Client: The target is bacterial ribosome-binding factor A: MKYRKERLSNLIAEELSKLIVRELEFDGALVTITDVGISHDADFADVKFSVIPSTKAKEVSKIFDQNAGHLQRLLIRKLSMRSIPYIRFEYDPGLEKAQKVEKILLEEGVTEEPKEE

My starting nanobody, numbered sequentially along its chain, is: QVQLVESGGGLVQAGGSLRLSCAASGYTSSILIAGWFRQAPGKEREGVAAMNVFNGATLYADSVKGRFTISRDKGKNTVYLQMDSLKPEDTATYYCAAITRIGTGRYELHWGQGTQVTVSS

Folding the sequences together gives this model.
């Protein structure tokens, strides 16, 4: 069970990171999945995310709340699994805290689609 | 345990272009976000561009939108900043930066040594 939960956490993190770029638009914010934890009864996957700039964190949280069911369904299809733990999104303030000592923030910006070289 | 080395700075005329490179080494799998900051003499360091290294999503400062492009090598150990339509106000020391995860909810910010970009009018 331990190895399967760890593998599932990593798989959810990887695939969900791709899905959020494809399916959602974050106006002026860079959103990063920072951790996925599976509850010990495996009913829930707690998905932590960071936001740059941190002033957009509430807006991004609302977008995740509004789209959680949609992302859940897409993730099940992508993983080709019978079921996955129910995903829950939680803001991760750790990145904001790490940057405060340096007084360095990316305050404004425009989110663009990924480019390859 | 992550090392960042910038290159590609120099002197360029206004309207010109320059491409900065940032090579990462060490425990690069811990990097979540790579980016570029700059600092002009007498001013605070400011963010220029950032990228999620896994999905390629980007964010730019308003002052550089449409002129600068952050990108990544397919090998994922080098990050670039293409700077087009350069202005004298872009003159600064440019720093590569990486945010690494060192534990649950714990992050570190790593800096390169900086590379000088000077834009003459």
């Amino acid at each position: 069970m331990k190895y399967r939960k760890e593998r599932l956490s990593n798989l959810i993190a990887e695939e969900l990171s791709k899905l959020i770029v494809r399916e959602l638009e974050f106006d002026g914010a860079l959103v990063t999945i920072t951790d996925v934890g599976i509850s010990h009864d495996a009913d829930f996957a707690d998905v932590k995310f960071s936001v740059i700039p941190s002033t957009k964190a509430k807006e991004v949280s609302k977008i995740f709340d509004q789209n959680a069911g949609h992302l859940q369904r897409l993730l099940i299809r992508k993983l080709s699994m019978r079921s996955i733990p129910y995903i829950r999104f939680e803001y991760d303030p750790g990145l904001e805290k790490a940057q405060k000592v340096e007084k360095i923030l990316l305050e404004e910006g425009v989110t663009e689609e990924p480019k390859e070289e | 345990q992550v090392q960042l080395v910038e290159s590609g700075g120099g002197l360029v005329q206004a309207g010109g272009s320059l491409r900065l490179s940032c090579a990462a080494s060490g425990y690069t799998s811990s990097i979540l976000i790579a980016g570029w900051f700059r600092q002009a003499p007498g001013k605070e360091r400011e963010g220029v561009a950032a990228m999620n290294v896994f999905n390629g999503a980007t964010l730019y400062a308003d002052s550089v939108k449409g002129r600068f492009t952050i990108s990544r090598d397919k090998g994922k150990n080098t990050v670039y900043l293409q700077m087009d339509s350069l202005k004298p106000e872009d003159t600064a020391t440019y720093y590569c930066a990486a945010i690494t995860r060192i534990g649950t909810g714990r992050y570190e910010l790593h800096w390169g040594q900086g590379t000088q970009v000077t834009v003459s009018s």

How does it sit?

Consultant: All structures and outcomes here are computed, not measured. CDR1 and CDR2 meet the target around Leu30, Thr32 and Ile52, with CDR2 also reaching Ser17 and Val21 on a helix. CDR3 covers the target's Thr34, Asp35, Asp92 and Leu95. This is our initial working design.

Client: Does it bind better with phenylalanine in place of Tyr107, in CDR3?

Consultant: No, the prediction is worse. The ring still lies against the target's Thr34, Asp92, Gly94 and Leu95, but the hydrogen bonds to Thr34 and Asp92 vanish and the pose shifts. The hydroxyl may help seat this particular ring.

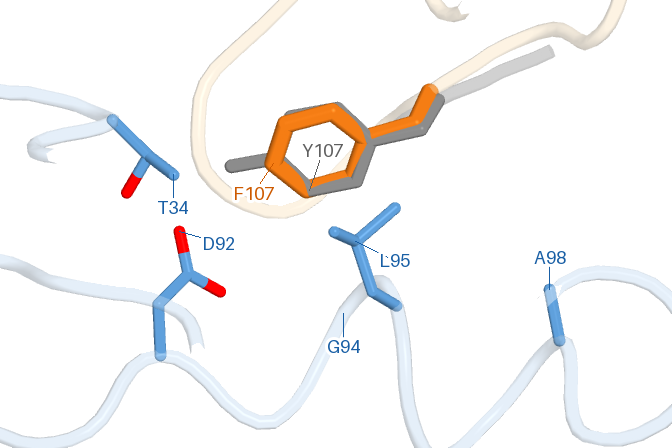
Phenylalanine in place of Tyr107 (old side chain gray, new orange), with the target's Thr34, Asp92 and Leu95 in blue. In every panel, a dashed line is a polar contact in that particular model; a bond that most other predictions lack is treated as absent in the text.

Client: How would you label lysine in place of Tyr107?

Consultant: Strongly detrimental, as modelled. No reliable pose emerges; a charge may suit the patch by the target's Leu95 poorly.

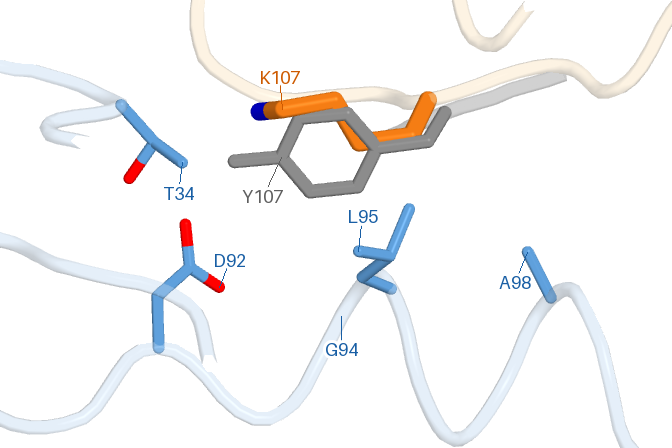
Lysine in place of Tyr107, overlaid on the earlier pose near the target's Thr34, Asp92 and Leu95.

Client: Is the variant with asparagine in place of Ala57, in CDR2, stronger or weaker?

Consultant: Much weaker, by prediction, with no dependable placement. Alanine only grazes the target's Val21 and Leu30, so a larger polar group may fit badly there.

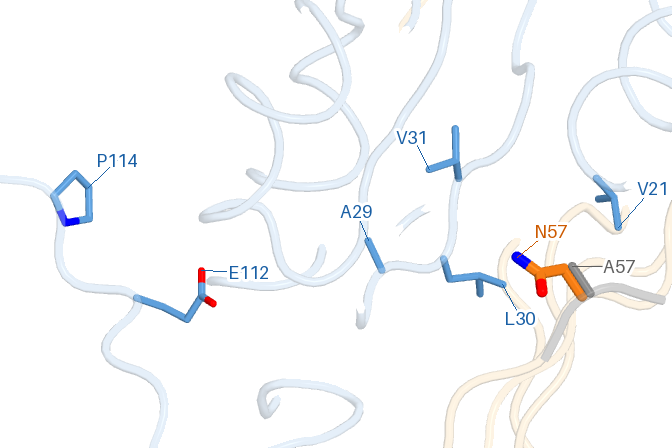
Asparagine in place of Ala57, near the target's Val21 and Leu30.

Client: Do lysine in place of Asn52 and valine in place of Ile99 leave binding intact?

Consultant: They change predicted binding, much for the worse. Asn52 hydrogen-bonds to the target's Thr32, and Ile99 touches its Leu95. The variant has no trustworthy pose, and either mutation could be responsible.

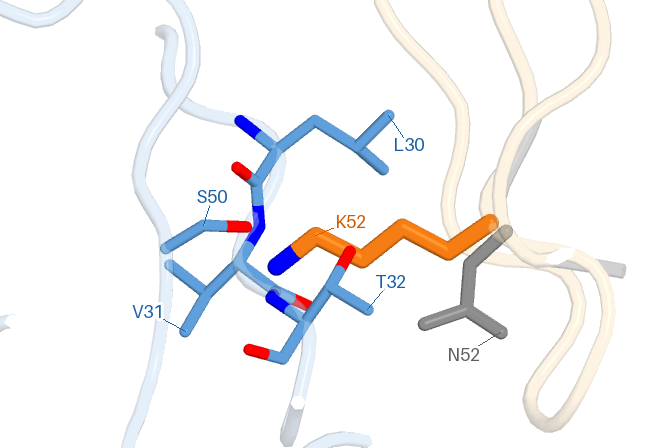
Lysine in place of Asn52, overlaid on the earlier pose near the target's Val31 and Thr32.

Client: Is binding better with tryptophan in place of Leu59 and leucine in place of Arg101?

Consultant: No, it is predicted to be far worse, and the placement is uncertain. Leu59 nestles against the target's Gly28, Ala29, Leu30 and Ile52, while Arg101 bonds to the target's Thr34 backbone and forms a salt bridge with Asp35. Crowding or lost charge pairing could explain it.

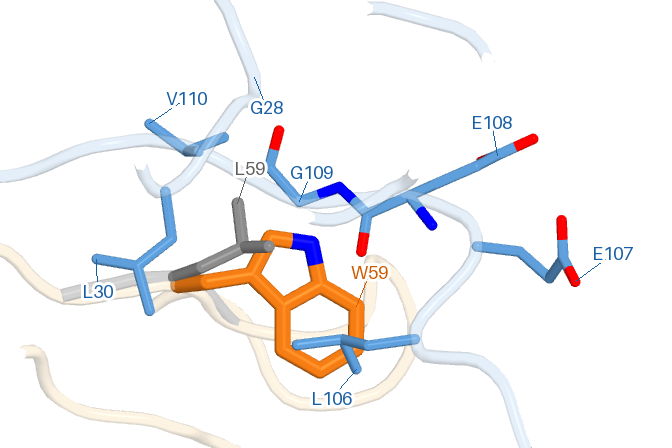
Tryptophan in place of Leu59, overlaid on the earlier pose near the target's Gly28 and Leu30.

Client: What label fits threonine in place of Asn52?

Consultant: Strongly detrimental, in the prediction. Threonine touches the target's Leu30 and Thr32 but loses the hydrogen bond to Thr32, perhaps for lack of reach. The pose shifts, and Leu59 leaves the target's Ile52.

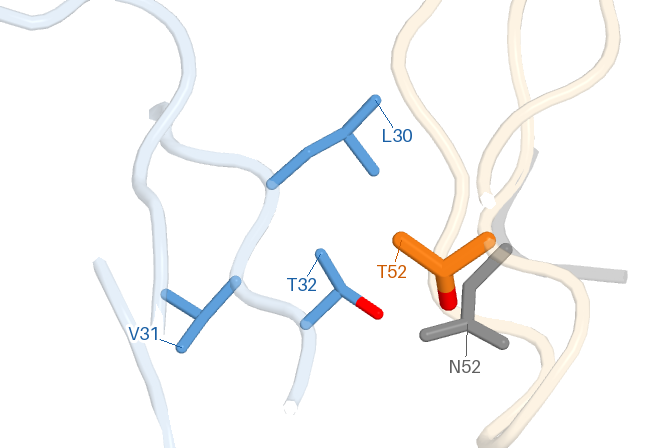
Threonine in place of Asn52, beside the target's Leu30, Val31 and Thr32.

Client: Stronger or weaker with aspartate in place of Gly56, in CDR2?

Consultant: Neither; predicted binding is about on par. Neither residue makes steady contact, though the pose shifts and Tyr107 loses its hydrogen bond to the target's Thr34.

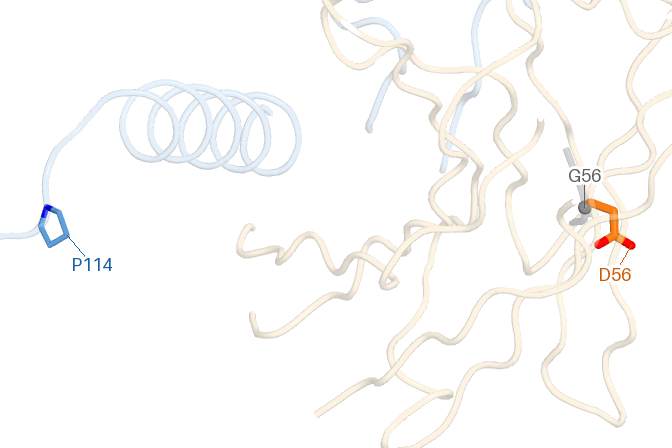
Aspartate in place of Gly56, with the target's Pro114.

Client: Should phenylalanine in place of both Ala50 and Leu59 change binding?

Consultant: Yes, expect it to be much worse, with no credible pose. Both CDR2 residues border the target's Leu30, where the rings may be too bulky, singly or together.

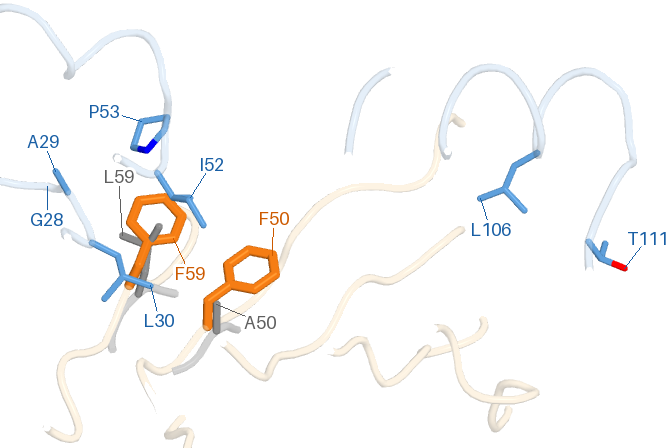
Phenylalanine in place of Ala50 and Leu59, near the target's Gly28, Leu30 and Ile52.

Client: Does it bind better with threonine in place of Ile99 and tryptophan in place of Tyr107?

Consultant: No, the prediction is far worse, without a reliable pose. Both original residues touch the target's Leu95. Added polarity or added bulk might disturb that patch.

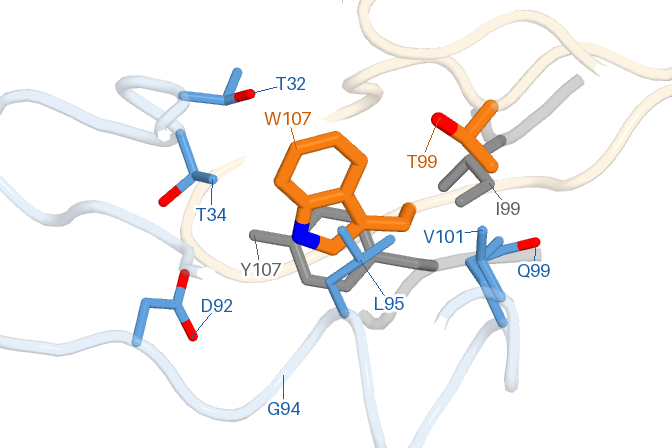
Threonine in place of Ile99 and tryptophan in place of Tyr107, near the target's Thr34, Asp92 and Leu95.

Client: How would you label glutamine in place of Phe54 with isoleucine in place of Leu109?

Consultant: Beneficial, as modelled. In CDR2, Phe54 has no steady contact, whereas glutamine hydrogen-bonds to the target's Ser17. In CDR3, Leu109 only brushes the target's Glu102, whereas isoleucine rests against Gln99 and Glu102. As the pose shifts, Asn52 gains a bond to the target's Val31 backbone and Ile33 leaves its Leu30. Either mutation may be helping, and both enter the working design.

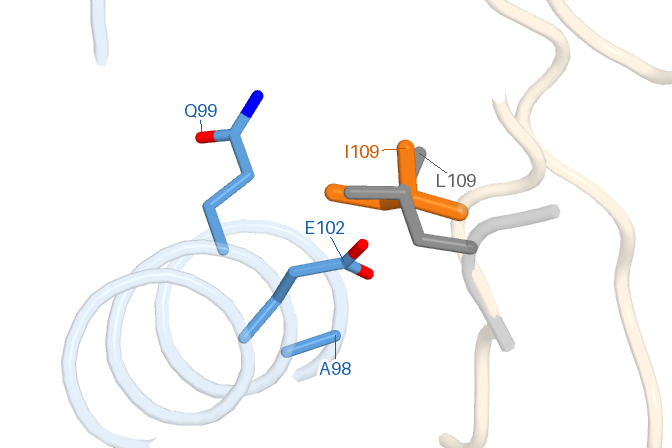
Isoleucine in place of Leu109, beside the target's Ala98, Gln99 and Glu102.

Client: Stronger or weaker with phenylalanine in place of Ile33, in CDR1?

Consultant: Much weaker, by prediction. The ring keeps isoleucine's contact with the target's Ile52 and adds Leu30 and Thr32. The contacts don't explain the decline.

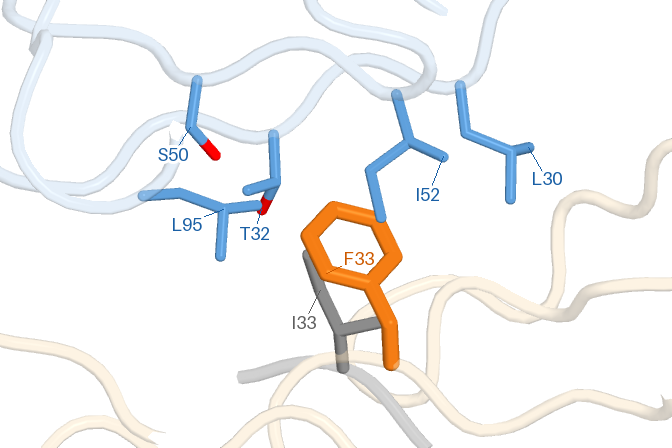
Phenylalanine in place of Ile33, near the target's Leu30, Thr32 and Ile52.

Client: Do isoleucine in place of Met51 and glycine in place of Ala57 change binding?

Consultant: They leave predicted binding intact. Both CDR2 positions still only skim the target's Leu30, and Ile33 regains contact with it. The working design stays unchanged.

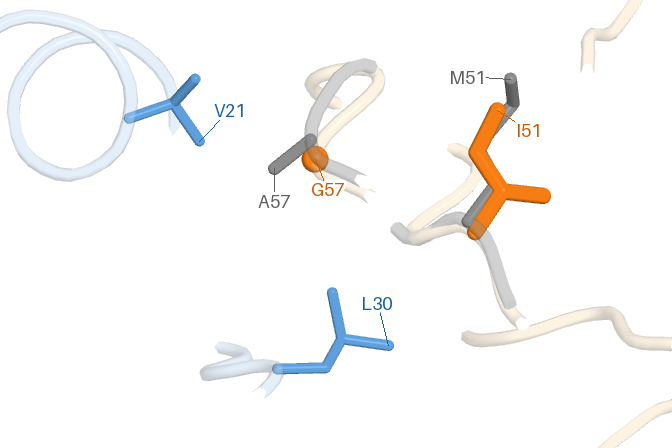
Isoleucine in place of Met51 and glycine in place of Ala57, near the target's Val21 and Leu30.

Client: Is binding better with asparagine in place of Leu32, in CDR1?

Consultant: No, it is predicted to be far worse. Either side chain merely grazes the target's Thr32 and Thr34, so contacts explain little. The pose shifts; perhaps leucine supports the loop's shape.

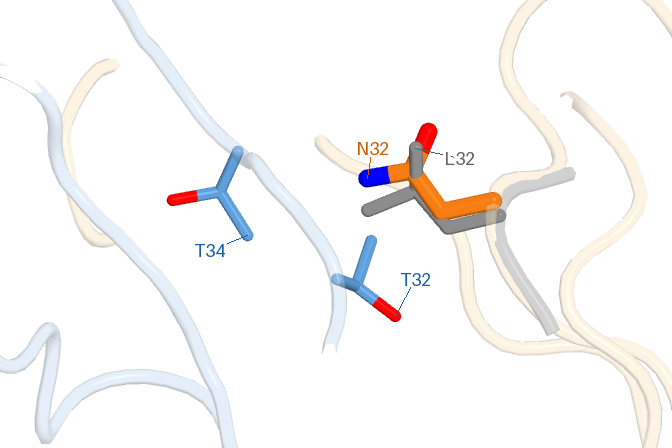
Asparagine in place of Leu32, near the target's Thr32 and Thr34.

Client: Your label for lysine in place of Ile99?

Consultant: Strongly detrimental, as computed. Lysine still touches the target's Leu95, but Asn52 loses its bond to the target's Thr32. A branched, nonpolar residue probably suits this spot better than a long, charged one.

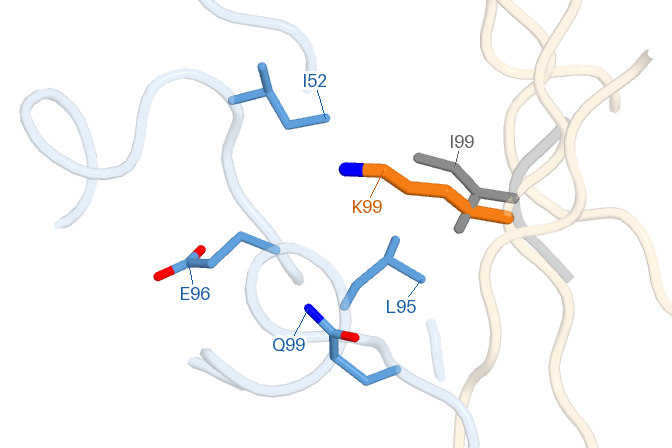
Lysine in place of Ile99, near the target's Ile52, Leu95 and Gln99.

Client: Stronger or weaker with histidine in place of Asn55 and asparagine in place of Thr58?

Consultant: Weaker, by prediction. Histidine touches the target's Ser17 but gives up asparagine's bond to that backbone and its contact with Val21. Position 58 stays marginal, and Asn52 loses its bond to the target's Val31. The lost bonds may matter, but neither mutation is isolated.

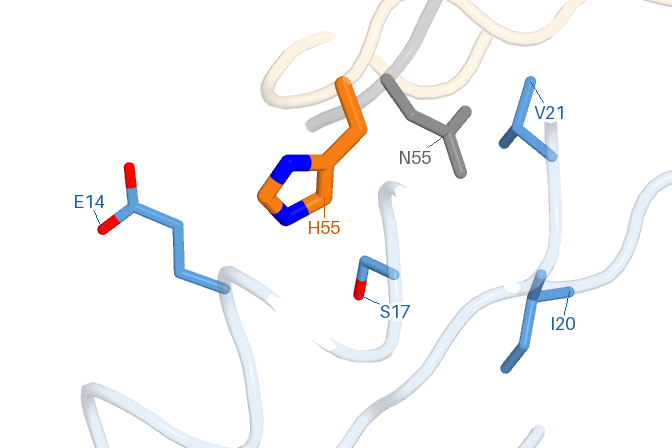
Histidine in place of Asn55, near the target's Ser17 and Val21.

Client: Should aspartate in place of Asn52 change binding?

Consultant: Yes, expect a change for the better. Aspartate drops the bond to the target's Val31 backbone but keeps the one to Thr32 and sits against that residue. Gln54 now rests against the target's Ser17, and Asn55 gains a bond to it. A carboxylate with asparagine's reach seems to seat CDR2 well. It joins the working design.

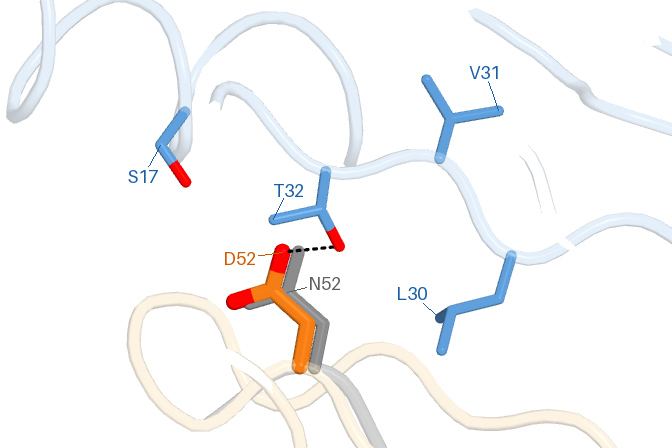
Aspartate in place of Asn52, near the target's Ser17, Val31 and Thr32.

Client: Does it bind better with proline in place of Leu59?

Consultant: No, the prediction is far worse. Proline keeps the target's Leu30 but loses Gly28, Ala29 and Ile52, probably lacking the reach to cover that patch.

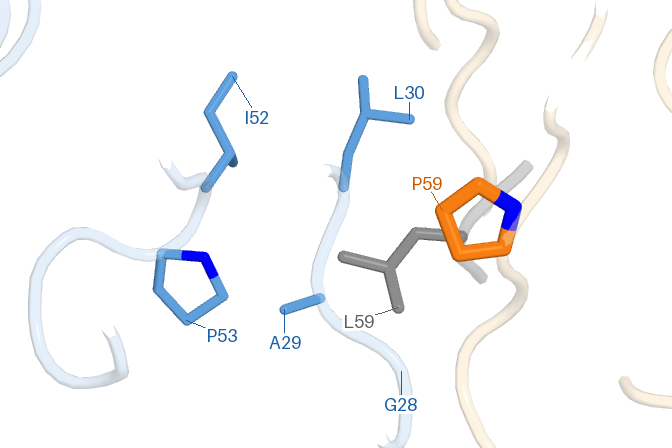
Proline in place of Leu59, near the target's Gly28, Ala29, Leu30 and Ile52.

Client: What label fits glutamate in place of Asp52 with leucine in place of Thr58?

Consultant: Detrimental, as modelled. Glutamate touches the target's Leu30 and Thr32 without the hydrogen bond, and Ile33 trades the target's Thr32 for Leu30. Position 58 remains peripheral. Glutamate may be too long, though leucine could contribute.

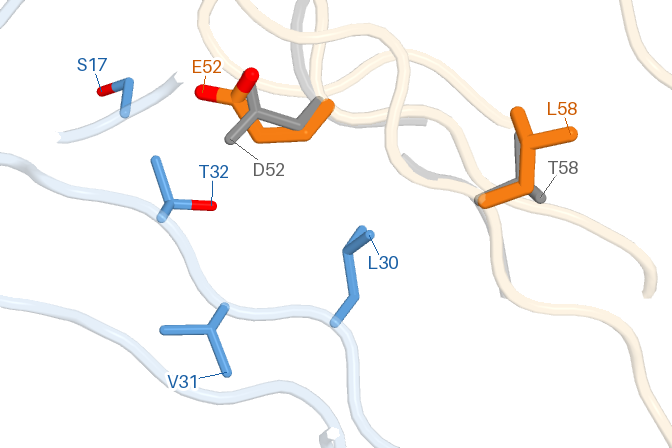
Glutamate in place of Asp52 and leucine in place of Thr58, near the target's Leu30 and Thr32.

Client: Stronger or weaker with methionine in place of Tyr107?

Consultant: Neither; predicted binding is about level. Methionine loses tyrosine's hydrogen bonds but still lies against the target's Thr34, Gly94 and Leu95. Thr104 reaches the target's Lys48, and Ile109 its Leu95 and Ala98, which may compensate. Those bonds are evidently dispensable here, although the working design keeps tyrosine.

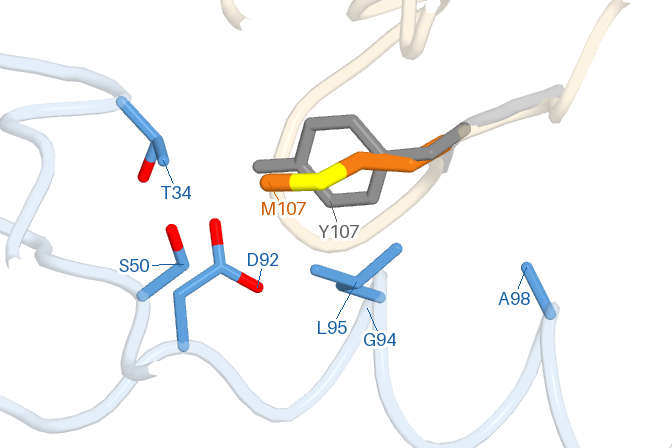
Methionine in place of Tyr107, near the target's Thr34, Gly94 and Leu95.

Client: Which design is best overall?

Consultant: The one carrying Asp52, Gln54 and Ile109: QVQLVESGGGLVQAGGSLRLSCAASGYTSSILIAGWFRQAPGKEREGVAAMDVQNGATLYADSVKGRFTISRDKGKNTVYLQMDSLKPEDTATYYCAAITRIGTGRYEIHWGQGTQVTVSS

Its predicted binding is far better than at the start, and the interface is modelled with confidence. The framework also takes part: Trp111 hydrogen-bonds to the target's Glu102, and Glu44 pairs with the target's Lys103, though close to the like-charged Glu107.

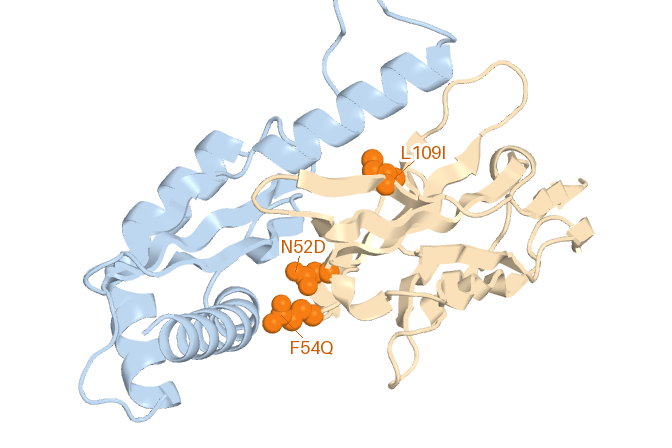
The final complex, with the target pale blue, the binder pale orange and side chains differing from the start as orange spheres.

Client: So what does this target want?

Consultant: The predictions favor polar CDR2 side chains of suitable reach: Asp52 for the target's Thr32, and Gln54 and Asn55 by its Ser17. They favor moderately sized nonpolar residues at Leu32, Ile33, Leu59 and Ile99, with Leu59 covering the target's Leu30 patch and Ile99 meeting its Leu95. Position 107 takes tyrosine or methionine, and position 57 seems best kept small. Arg101 pairs with the target's Asp35 and Ile109 meets its Gln99, though neither they nor Gln54 and Asn55 are varied alone.

They disfavor lysine at binder positions 99 and 107, phenylalanine at 33 and 107, asparagine at 32 and 57, threonine at 52 and proline at 59. Large rings at 59 are also suspect, though seen only alongside other mutations.